Biochemist: The target is a DUF3253 domain-containing protein from an unclassified Salinisphaera: MSRLEDADPIIAAIRRLTGSRGPDRTCCPSEVARRVAADDWRSAMSAVRAAAVTLACRGEIDICRGGLTLDPEAPLRGPIRLRRRGC

The starting binder is an antibody Fv, each chain numbered sequentially: VH: QVQLVESGGGVVQPGRSLRLSCAASGFTVSDYQMHWVRQAPGKGLEWVAIIWLDESNKYYADSVKGRFTISRDNSKNTLHLQMNSLRAEDTAIYYCARLPIARGPRKIDSTKYVWGQGTTVTVSS VL: QSVLTQPPSVSEAPRQRVTISCSGSSSKTRNYTINWYQQFPGKAPKLLIYYNSNRASGVSDRFSGSKSGTSASLAISGLQSEDEAYYYCAAYDFSLDRAVFGGGTKLTVL

The two are predicted to dock like this:
Amino acid sequence: MSRLEDADPIIAAIRRLTGSRGPDRTCCPSEVARRVAADDWRSAMSAVRAAAVTLACRGEIDICRGGLTLDPEAPLRGPIRLRRRGC
Amino acid sequence: QVQLVESGGGVVQPGRSLRLSCAASGFTVSDYQMHWVRQAPGKGLEWVAIIWLDESNKYYADSVKGRFTISRDNSKNTLHLQMNSLRAEDTAIYYCARLPIARGPRKIDSTKYVWGQGTTVTVSS
Amino acid sequence: QSVLTQPPSVSEAPRQRVTISCSGSSSKTRNYTINWYQQFPGKAPKLLIYYNSNRASGVSDRFSGSKSGTSASLAISGLQSEDEAYYYCAAYDFSLDRAVFGGGTKLTVL
Repeated sequence: MSRLEDADPIIAAIRRLTGSRGPDRTCCPSEVARRVAADDWRSAMSAVRAAAVTLACRGEIDICRGGLTLDPEAPLRGPIRLRRRGC
Repeated sequence: QVQLVESGGGVVQPGRSLRLSCAASGFTVSDYQMHWVRQAPGKGLEWVAIIWLDESNKYYADSVKGRFTISRDNSKNTLHLQMNSLRAEDTAIYYCARLPIARGPRKIDSTKYVWGQGTTVTVSS
Repeated sequence: QSVLTQPPSVSEAPRQRVTISCSGSSSKTRNYTINWYQQFPGKAPKLLIYYNSNRASGVSDRFSGSKSGTSASLAISGLQSEDEAYYYCAAYDFSLDRAVFGGGTKLTVL
């Protein structure tokens, strides 16, 4: 078990939101940020994007722009969407 | 164009400290997970530490945990390794590197996964 | 006990094919994504194969990687003297939050 999941509310929020949407729908990072930081969500955006990279590298989610799956180890410039990786 | 250059190695006595630096050019270090890897004389590669995009997200090999700290300085675009309580077995060439770690069959721009030239640390009385 | 085990050395005649094995020590290594590095004496390692089977930019198609279950292989066909080097397999273990390297294999071209 990775210790990261137990301690990180942002990781947990991404997992819950992408899990509830399933592999056919996406969410944006701001939806995650609002769940963890409410009105202060903009200050959480960089942390949300960083957590998304970790989860995508682990193979749990895809990071997308339009219909294209992005390389999670390349810089994430511009708008992105998050999606649970299908089986 | 992507380059990593280590510095700060030297000869020190056991129990002393050293701080290694890794200057990056051609990319921004805070955009990527970054690693330190070492190689003792005549031995294989041994992973030392990773720092993720979230700077608090750091992990270490058991052999260095509690003694070494990985960090980065975004204003200087550098990666660092603070090495305290050095031991003879820490003697090695130390490399900073970008390593491909993601799961999944994807094509990537592999020109961005580079190693520095290394800096030598010798711990000797 | 290494998580990834490689033979210490392999050798083969020029123009022949050689394989270098990388064996995982437990069932969890079935989910590893294996990368391969080439290292010449006195030089830094260089990425050769990434994500099990993709050649890095500029790497000859004489090099190929594969993985089945807990075992991975690097194959080099048309062996040349400049292929003499150390070869390392590596993976990142997300359950332990660490990278692992195999012990390395010295390739000698006879």

Where does it sit?

Structural biologist: Every structure and binding effect here is computed, not measured. CDR-H2, CDR-H3 and CDR-L3 cover a target helix bearing Ala50, Val53, Thr54, Cys57 and Arg58. CDR-H1, CDR-H3 and CDR-L2 surround the target loop around Glu73. Residues marked VH or VL are the binder's; the rest are the target's. This design is our first reference, and each round builds on the best so far.

Biochemist: Does VH Trp52Met + Leu53Phe + Pro100Ser favour or disfavour predicted binding?

Structural biologist: It strongly disfavours it, leaving no reliable pose. In the reference, VH Trp52 rests on Thr54 and Cys57, VH Leu53 on Ala50 and Val53, and VH Pro100 grazes Glu73. Reshaping both helix contacts may spoil their fit.

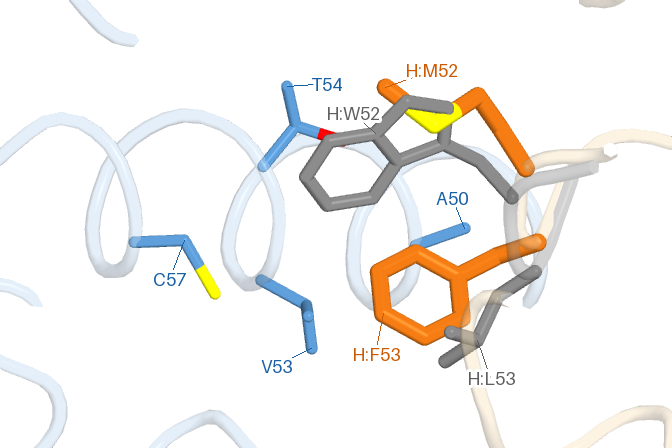
VH Leu53Phe and Trp52Met overlaid on the earlier pose near Ala50, Val53, Thr54 and Cys57, with old side chains gray, new ones orange and target residues blue. Each close-up shows one of several predicted models, with close polar atoms joined by dashes; the description keeps to bonds found in a majority of the models.

Biochemist: How does VH Tyr32Arg + Trp52Tyr + VL Asp97Asn alter modelled recognition?

Structural biologist: It worsens sharply, and the Fv cannot be placed with confidence. The substitutions remove the VH Tyr32 ring from Glu73, Ala74 and Pro75 and shrink the ring at VH 52, either of which could cost packing. VL Asp97 only brushes Ser2 and Arg58.

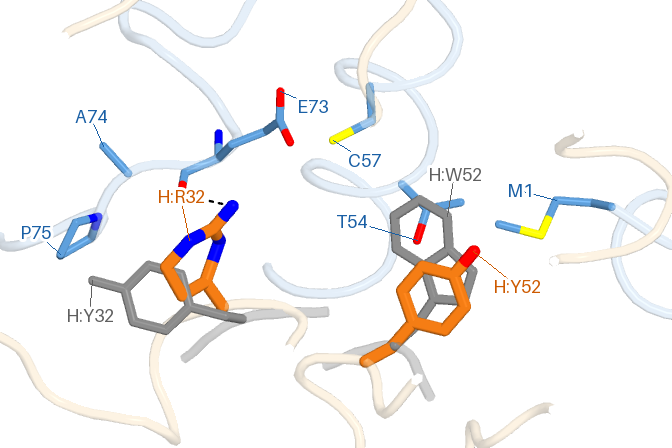
VH Tyr32Arg and Trp52Tyr with Thr54, Cys57, Glu73, Ala74 and Pro75.

Biochemist: Does VH Leu53Gly + Leu99Tyr + VL Leu96Phe leave predicted affinity intact?

Structural biologist: No, it drops steeply, without a dependable pose. Glycine offers Ala50 and Val53 no side chain, a plausible cause. The other two leucines contribute little direct contact, though larger rings could disturb their loops.

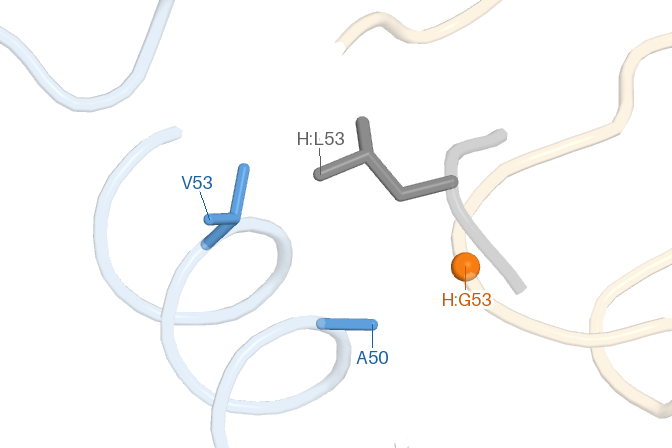
VH Leu53Gly beside Ala50 and Val53.

Biochemist: Is VH Asp31Glu + Asp54Thr + Ser56Lys expected to weaken or strengthen binding?

Structural biologist: To strengthen it, so all three enter the reference. The longer VH Glu31 forms a salt bridge with Arg77, where aspartate had no lasting contact. VH Thr54 removes a negative charge near Asp8 and brushes Ala50. Both plausibly help; VH 56 makes no stable contact before or after.

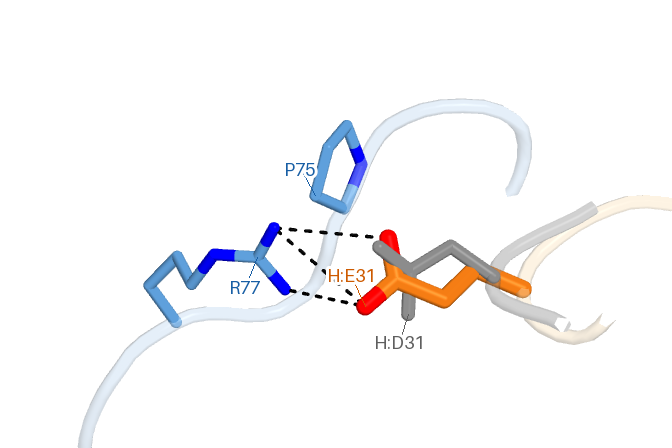
VH Asp31Glu with Pro75 and Arg77.

Biochemist: Claim: VH Asn57His is a better predicted binder than the reference. Agree?

Structural biologist: Agreed, and as the sole substitution it earns the credit and stays. Asparagine only skims Glu5 and Thr54. Histidine lies against Leu4, Asp8 and Ile11 and hydrogen-bonds to Asp8, so its polar ring seems suited to this partly greasy, partly charged patch.

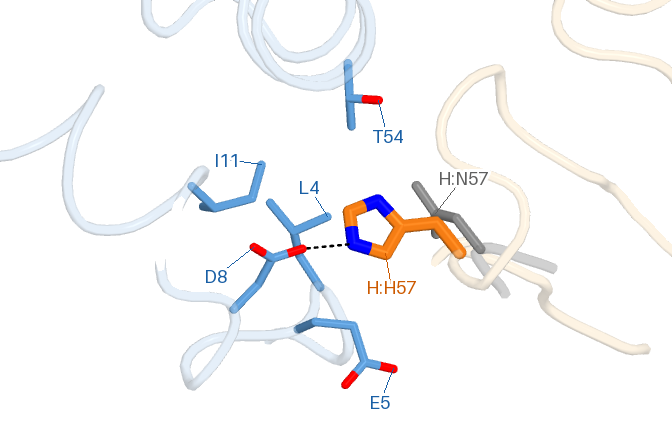
VH Asn57His among Leu4, Glu5, Asp8, Ile11 and Thr54.

Biochemist: What does VH Leu53Asn + Lys56Gly + Leu99Ile do for predicted binding?

Structural biologist: It heavily disfavours it; no convincing pose emerges. Polar asparagine is probably a poor partner for Ala50 and Val53. But glycine also removes VH Lys56, which now leans on Asp8, and VH 99 changes near Glu73, so the blame is uncertain.

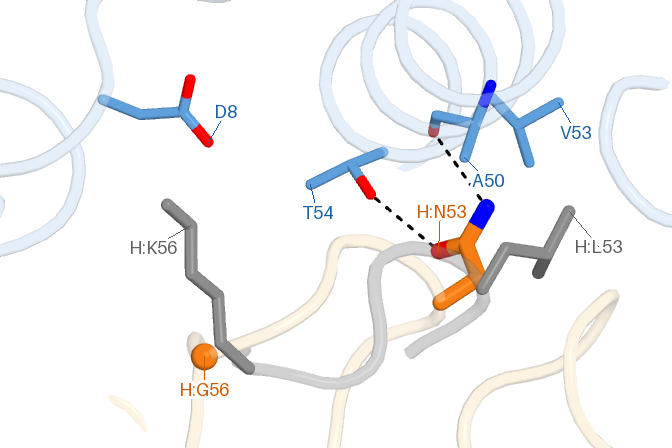
VH Leu53Asn and Lys56Gly with Asp8, Ala50, Val53 and Thr54.

Biochemist: How does modelled recognition respond to VH Trp52Thr + Arg106His + VL Asp97Trp?

Structural biologist: It gets much worse, and the pose shifts. In this reference VH Arg106 forms salt bridges with Asp71 and Glu73, and VL Asp97 with Arg58. These vanish. VH His106 lands on Pro9, VH Thr52 leaves the helix for Glu73, and VL Trp97 meets Val53, Glu73 and Ala74. The lost ring and charges may have held the orientation.

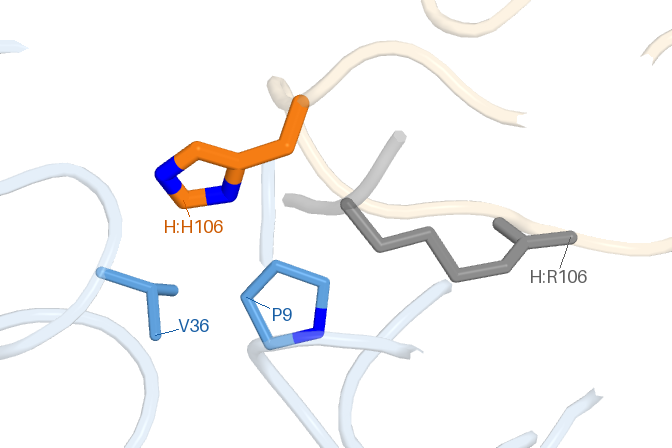
VH Arg106His near Pro9 and Val36, with the old binder overlaid on the new pose.

Biochemist: Does predicted affinity survive VH Lys56Glu + Arg103Gln + Ile108Thr intact?

Structural biologist: No, it drops. VH Gln103 keeps arginine's contacts with Cys57, Arg58 and Arg85, and VH Thr108 gains a hydrogen bond to Asp71. However, VH Glu56 loses lysine's contact with Asp8, perhaps through repulsion, and VH His57 leaves Ile11.

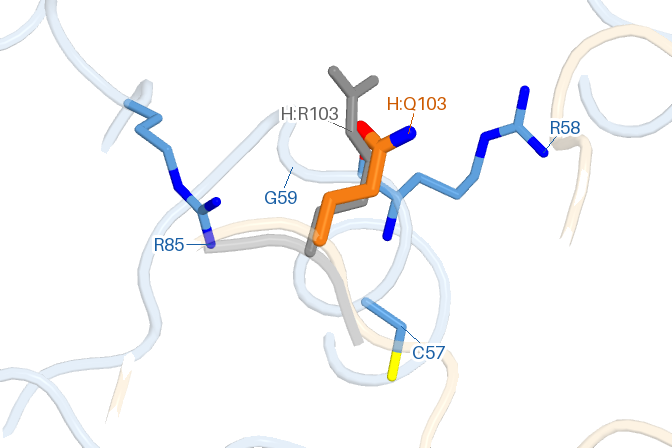
VH Arg103Gln with Cys57, Arg58, Gly59 and Arg85.

Biochemist: Would VH Tyr32Trp + VL Phe94Leu + Asp97Thr weaken or strengthen modelled binding?

Structural biologist: It weakens it greatly. VH Trp32 keeps tyrosine's loop contacts, so I suspect the VL side. VL Phe94 lies against Cys57 and Arg58 and bonds to Arg58 through its backbone, whereas leucine scarcely reaches Arg58. VL Thr97 also forfeits the salt bridge to that arginine.

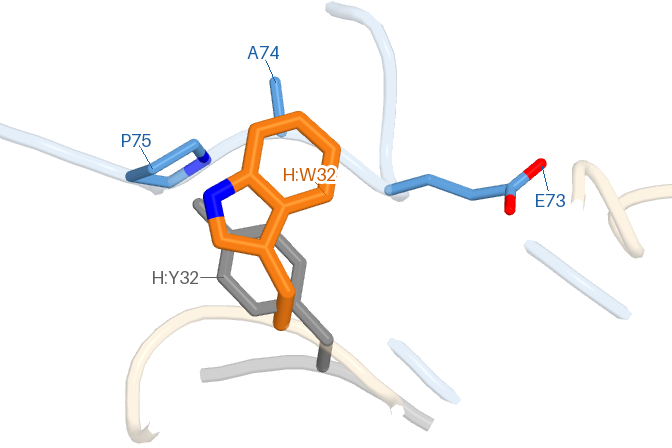
VH Tyr32Trp against Glu73, Ala74 and Pro75.

Biochemist: Suppose I claim VH Lys56Leu + Ala102Val + VL Asp97Leu beats the reference in predicted binding.

Structural biologist: I disagree; it is far worse, with no trustworthy pose. The leucines remove charges facing Asp8 and Arg58. VH Ala102 sits against both Cys57 and Glu73, where branched valine may be too bulky.

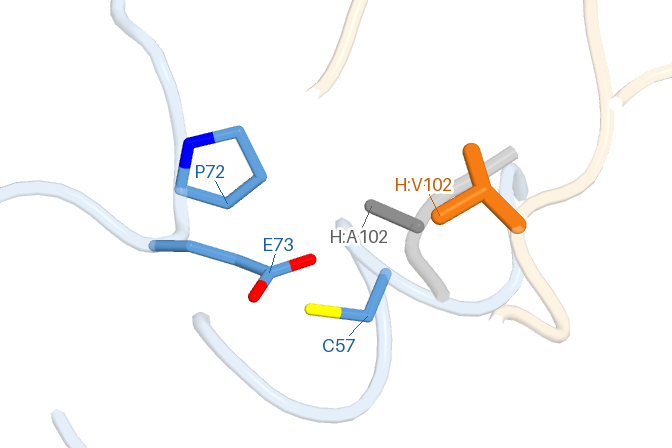
VH Ala102Val with Cys57, Pro72 and Glu73.

Biochemist: Do the predictions favour VH Thr54Asp + Tyr113Phe + VL Arg30Gly?

Structural biologist: They strongly disfavour it. VH Asp54 puts a negative charge back beside Asp8, a likely penalty. VH Phe113 touches Glu73 more fully than tyrosine, and VL 30 stays out of contact. VH Tyr32 also loses its hold on the target loop, which the local contacts don't explain.

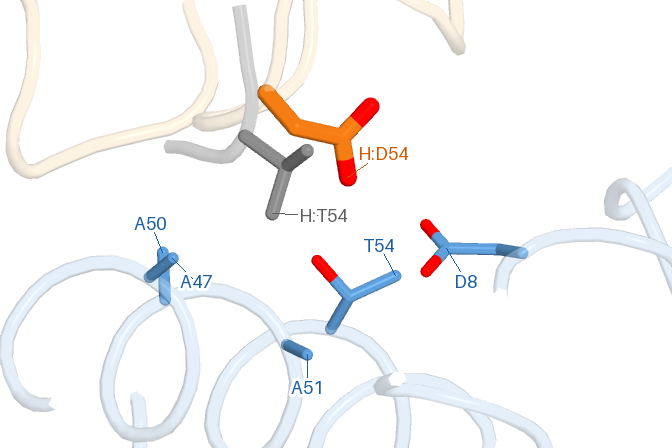
VH Thr54Asp near Asp8, Ala50, Ala51 and Thr54.

Biochemist: How does VH Thr54Tyr + Tyr113Ala + VL Phe94Glu change predicted recognition?

Structural biologist: It deteriorates badly, and the pose becomes uncertain. Tyrosine may crowd Ala50 and Ala51, while glutamate strips away the VL ring covering Cys57 and Arg58. VH Tyr113 only grazes Asp71 and Glu73, but could support its own loop.

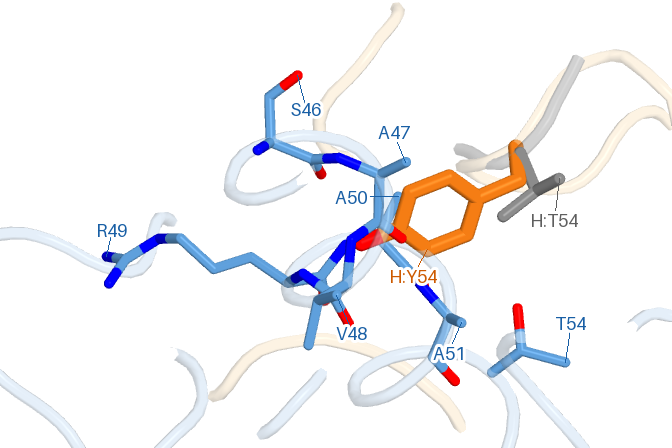
VH Thr54Tyr overlaid on the earlier pose near Ala47, Ala50, Ala51 and Thr54.

Biochemist: Does VH Tyr32Trp + Thr54Ile + Ile108Val preserve predicted affinity?

Structural biologist: Affinity actually increases in the model, and this becomes the reference. VH Ile54 nestles against Ile11, Ala50 and Ala51, a nonpolar patch that threonine hardly engaged. VH Trp32 keeps the loop contacts, and VH 108 still just brushes Asp71. VH Lys112 gains a salt bridge to Asp71, although VH Gln33 and Arg98 lose hydrogen bonds to Glu73. Tryptophan at VH 32 is evidently tolerated, supporting my suspicion of the VL substitutions it accompanied earlier.

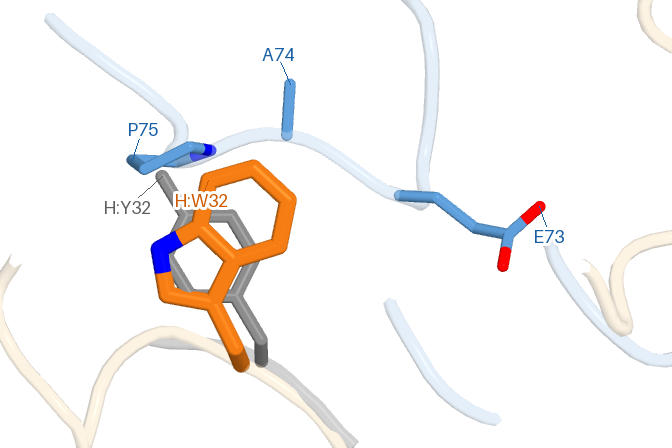
VH Tyr32Trp beside Glu73, Ala74 and Pro75.

Biochemist: Is modelled binding weaker or stronger with VH Ile54Thr + Ala102Ser + Gly104Arg?

Structural biologist: Stronger, so all three carry forward. VH Ser102 keeps alanine's contacts and hydrogen-bonds to Glu73, a job the backbone did before. VH Thr54 gives up Ile11 but holds Ala50 and Ala51 and hydrogen-bonds to the target's Thr54. VH Arg104 lies against Arg85, which glycine hardly reached, despite their like charges. No one substitution can take the credit.

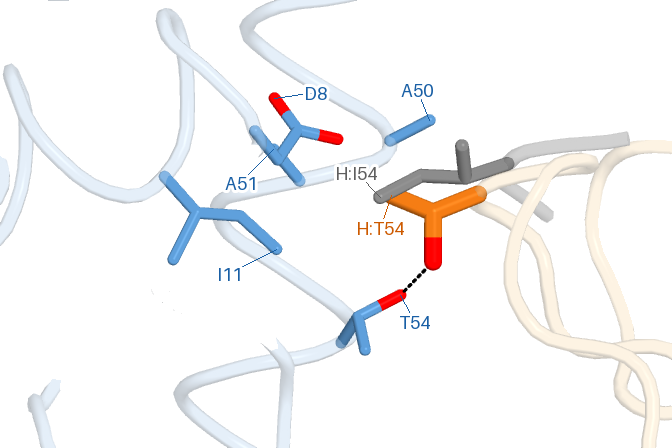
VH Ile54Thr with Asp8, Ile11, Ala50, Ala51 and Thr54.

Biochemist: Agree or disagree: VH Lys56Asn + Arg103Leu + VL Tyr51Val is predicted to bind better than the reference?

Structural biologist: Disagree; it is much worse. VL Val51 cannot make tyrosine's hydrogen bond to Glu73, and VH Ser102 loses its own. VH Leu103 keeps the backbone bond with Cys57 but drops arginine's bond to the Arg58 backbone. VH 56 loses only a glancing contact with Asp8. The missing hydrogen bonds probably matter most.

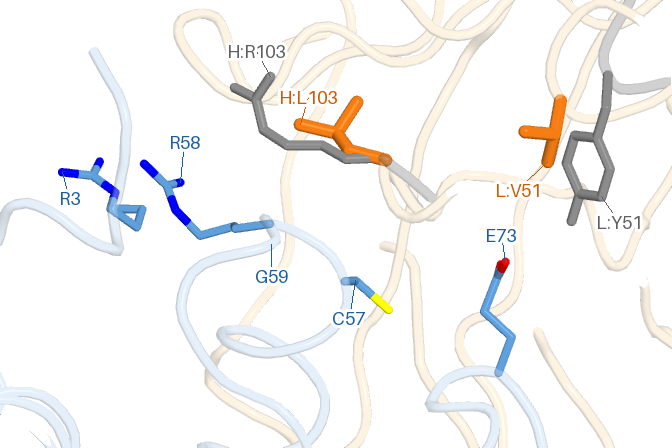
VH Arg103Leu and VL Tyr51Val with Cys57, Arg58, Gly59 and Glu73.

Biochemist: Does VH Ser102Arg + Pro105Ile + VL Tyr51Trp help or hinder predicted binding?

Structural biologist: It hinders it severely, even though VH Arg102 forms salt bridges with Asp71 and Glu73. It abandons Cys57, VL Trp51 loses the hydrogen bond to Glu73, and VH Ile105 lacks even proline's faint touch there. VH Glu31 and Trp32 also leave Pro75. Added charge pairs apparently cannot replace a close fit.

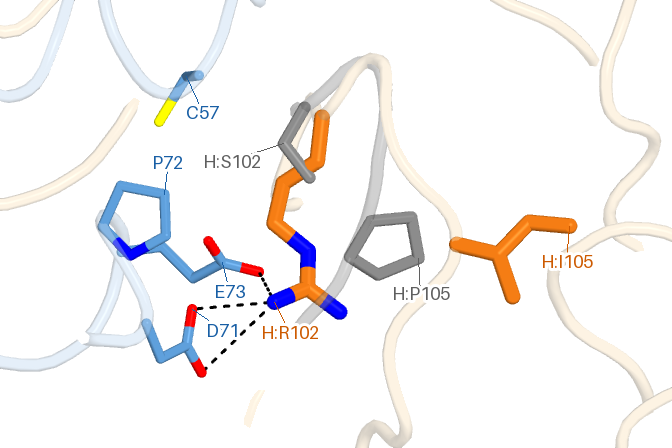
VH Ser102Arg and Pro105Ile with Cys57, Asp71, Pro72 and Glu73.

Biochemist: What happens to modelled recognition with VH Gln33Ile + VL Asn31Ser + Asp97Asn?

Structural biologist: It worsens. VH 33 skims the helix either way, and VL 31 makes no lasting contact. Neutral VL Asn97 trades the Arg58 salt bridge for light contact with Ser2 and Glu5, the likeliest cost. VH Thr54 also loses its hydrogen bond.

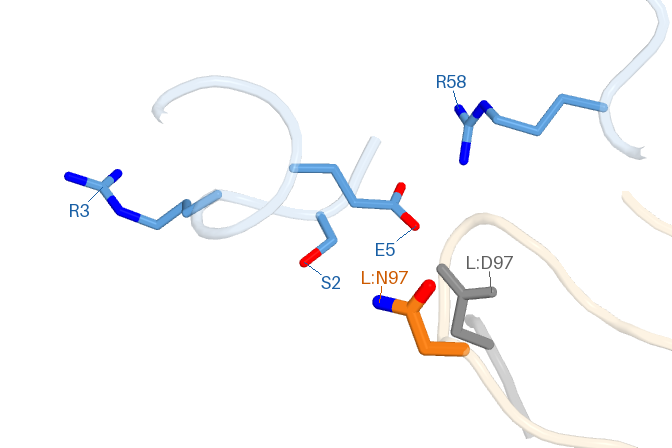
VL Asp97Asn near Ser2, Arg3, Glu5 and Arg58.

Biochemist: Which design comes out best overall?

Structural biologist: The one carrying VH Asp31Glu + Tyr32Trp + Asp54Thr + Ser56Lys + Asn57His + Ala102Ser + Gly104Arg + Ile108Val, with VL unchanged. It has a confidently modelled interface and is predicted to bind far better than the start: VH: QVQLVESGGGVVQPGRSLRLSCAASGFTVSEWQMHWVRQAPGKGLEWVAIIWLTEKHKYYADSVKGRFTISRDNSKNTLHLQMNSLRAEDTAIYYCARLPISRRPRKVDSTKYVWGQGTTVTVSS VL: QSVLTQPPSVSEAPRQRVTISCSGSSSKTRNYTINWYQQFPGKAPKLLIYYNSNRASGVSDRFSGSKSGTSASLAISGLQSEDEAYYYCAAYDFSLDRAVFGGGTKLTVL

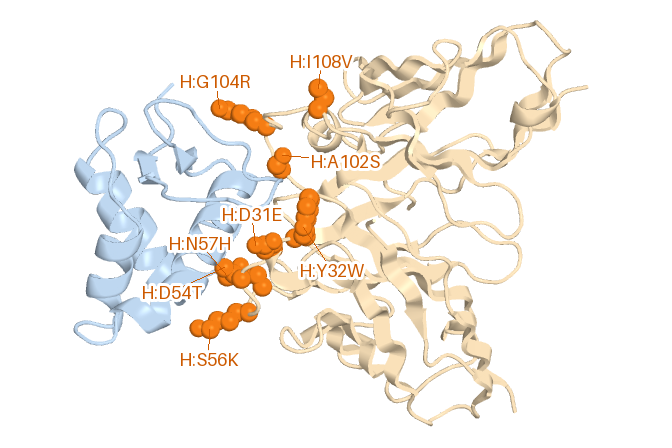
The whole final complex, target pale blue and binder pale orange, with side chains that differ from the start as orange spheres.

Biochemist: So what does this target want from a binder?

Structural biologist: On the helix, the predictions favour large hydrophobic side chains: VH Trp52 on Thr54 and Arg58, VH Leu53 on Ala50 and Val53, and VL Phe94 on Arg58. VH 54 suits neutral, modestly sized threonine or isoleucine, and VH 57 suits histidine, facing Leu4.

Around the target loop, they favour an aromatic VH 32 against Pro75, a small VH 102 between Cys57 and Glu73, and VL Tyr51 hydrogen-bonding to Glu73. Complementary charges complete the interface: VH Glu31 with Arg77, VL Asp97 with Arg58, VH Arg106 with Asp62, and VH Lys112 with Asp71 and Glu73. VH Arg103 holds the backbone of Cys57 and Arg58.

They disfavour acids near Asp8 at VH 54 or 56, bulk at VH 102, neutralising VL 97, and replacing the helix anchors or VL Tyr51. Only VH Asn57His is tested alone, so the other preferences are inferences from combined substitutions.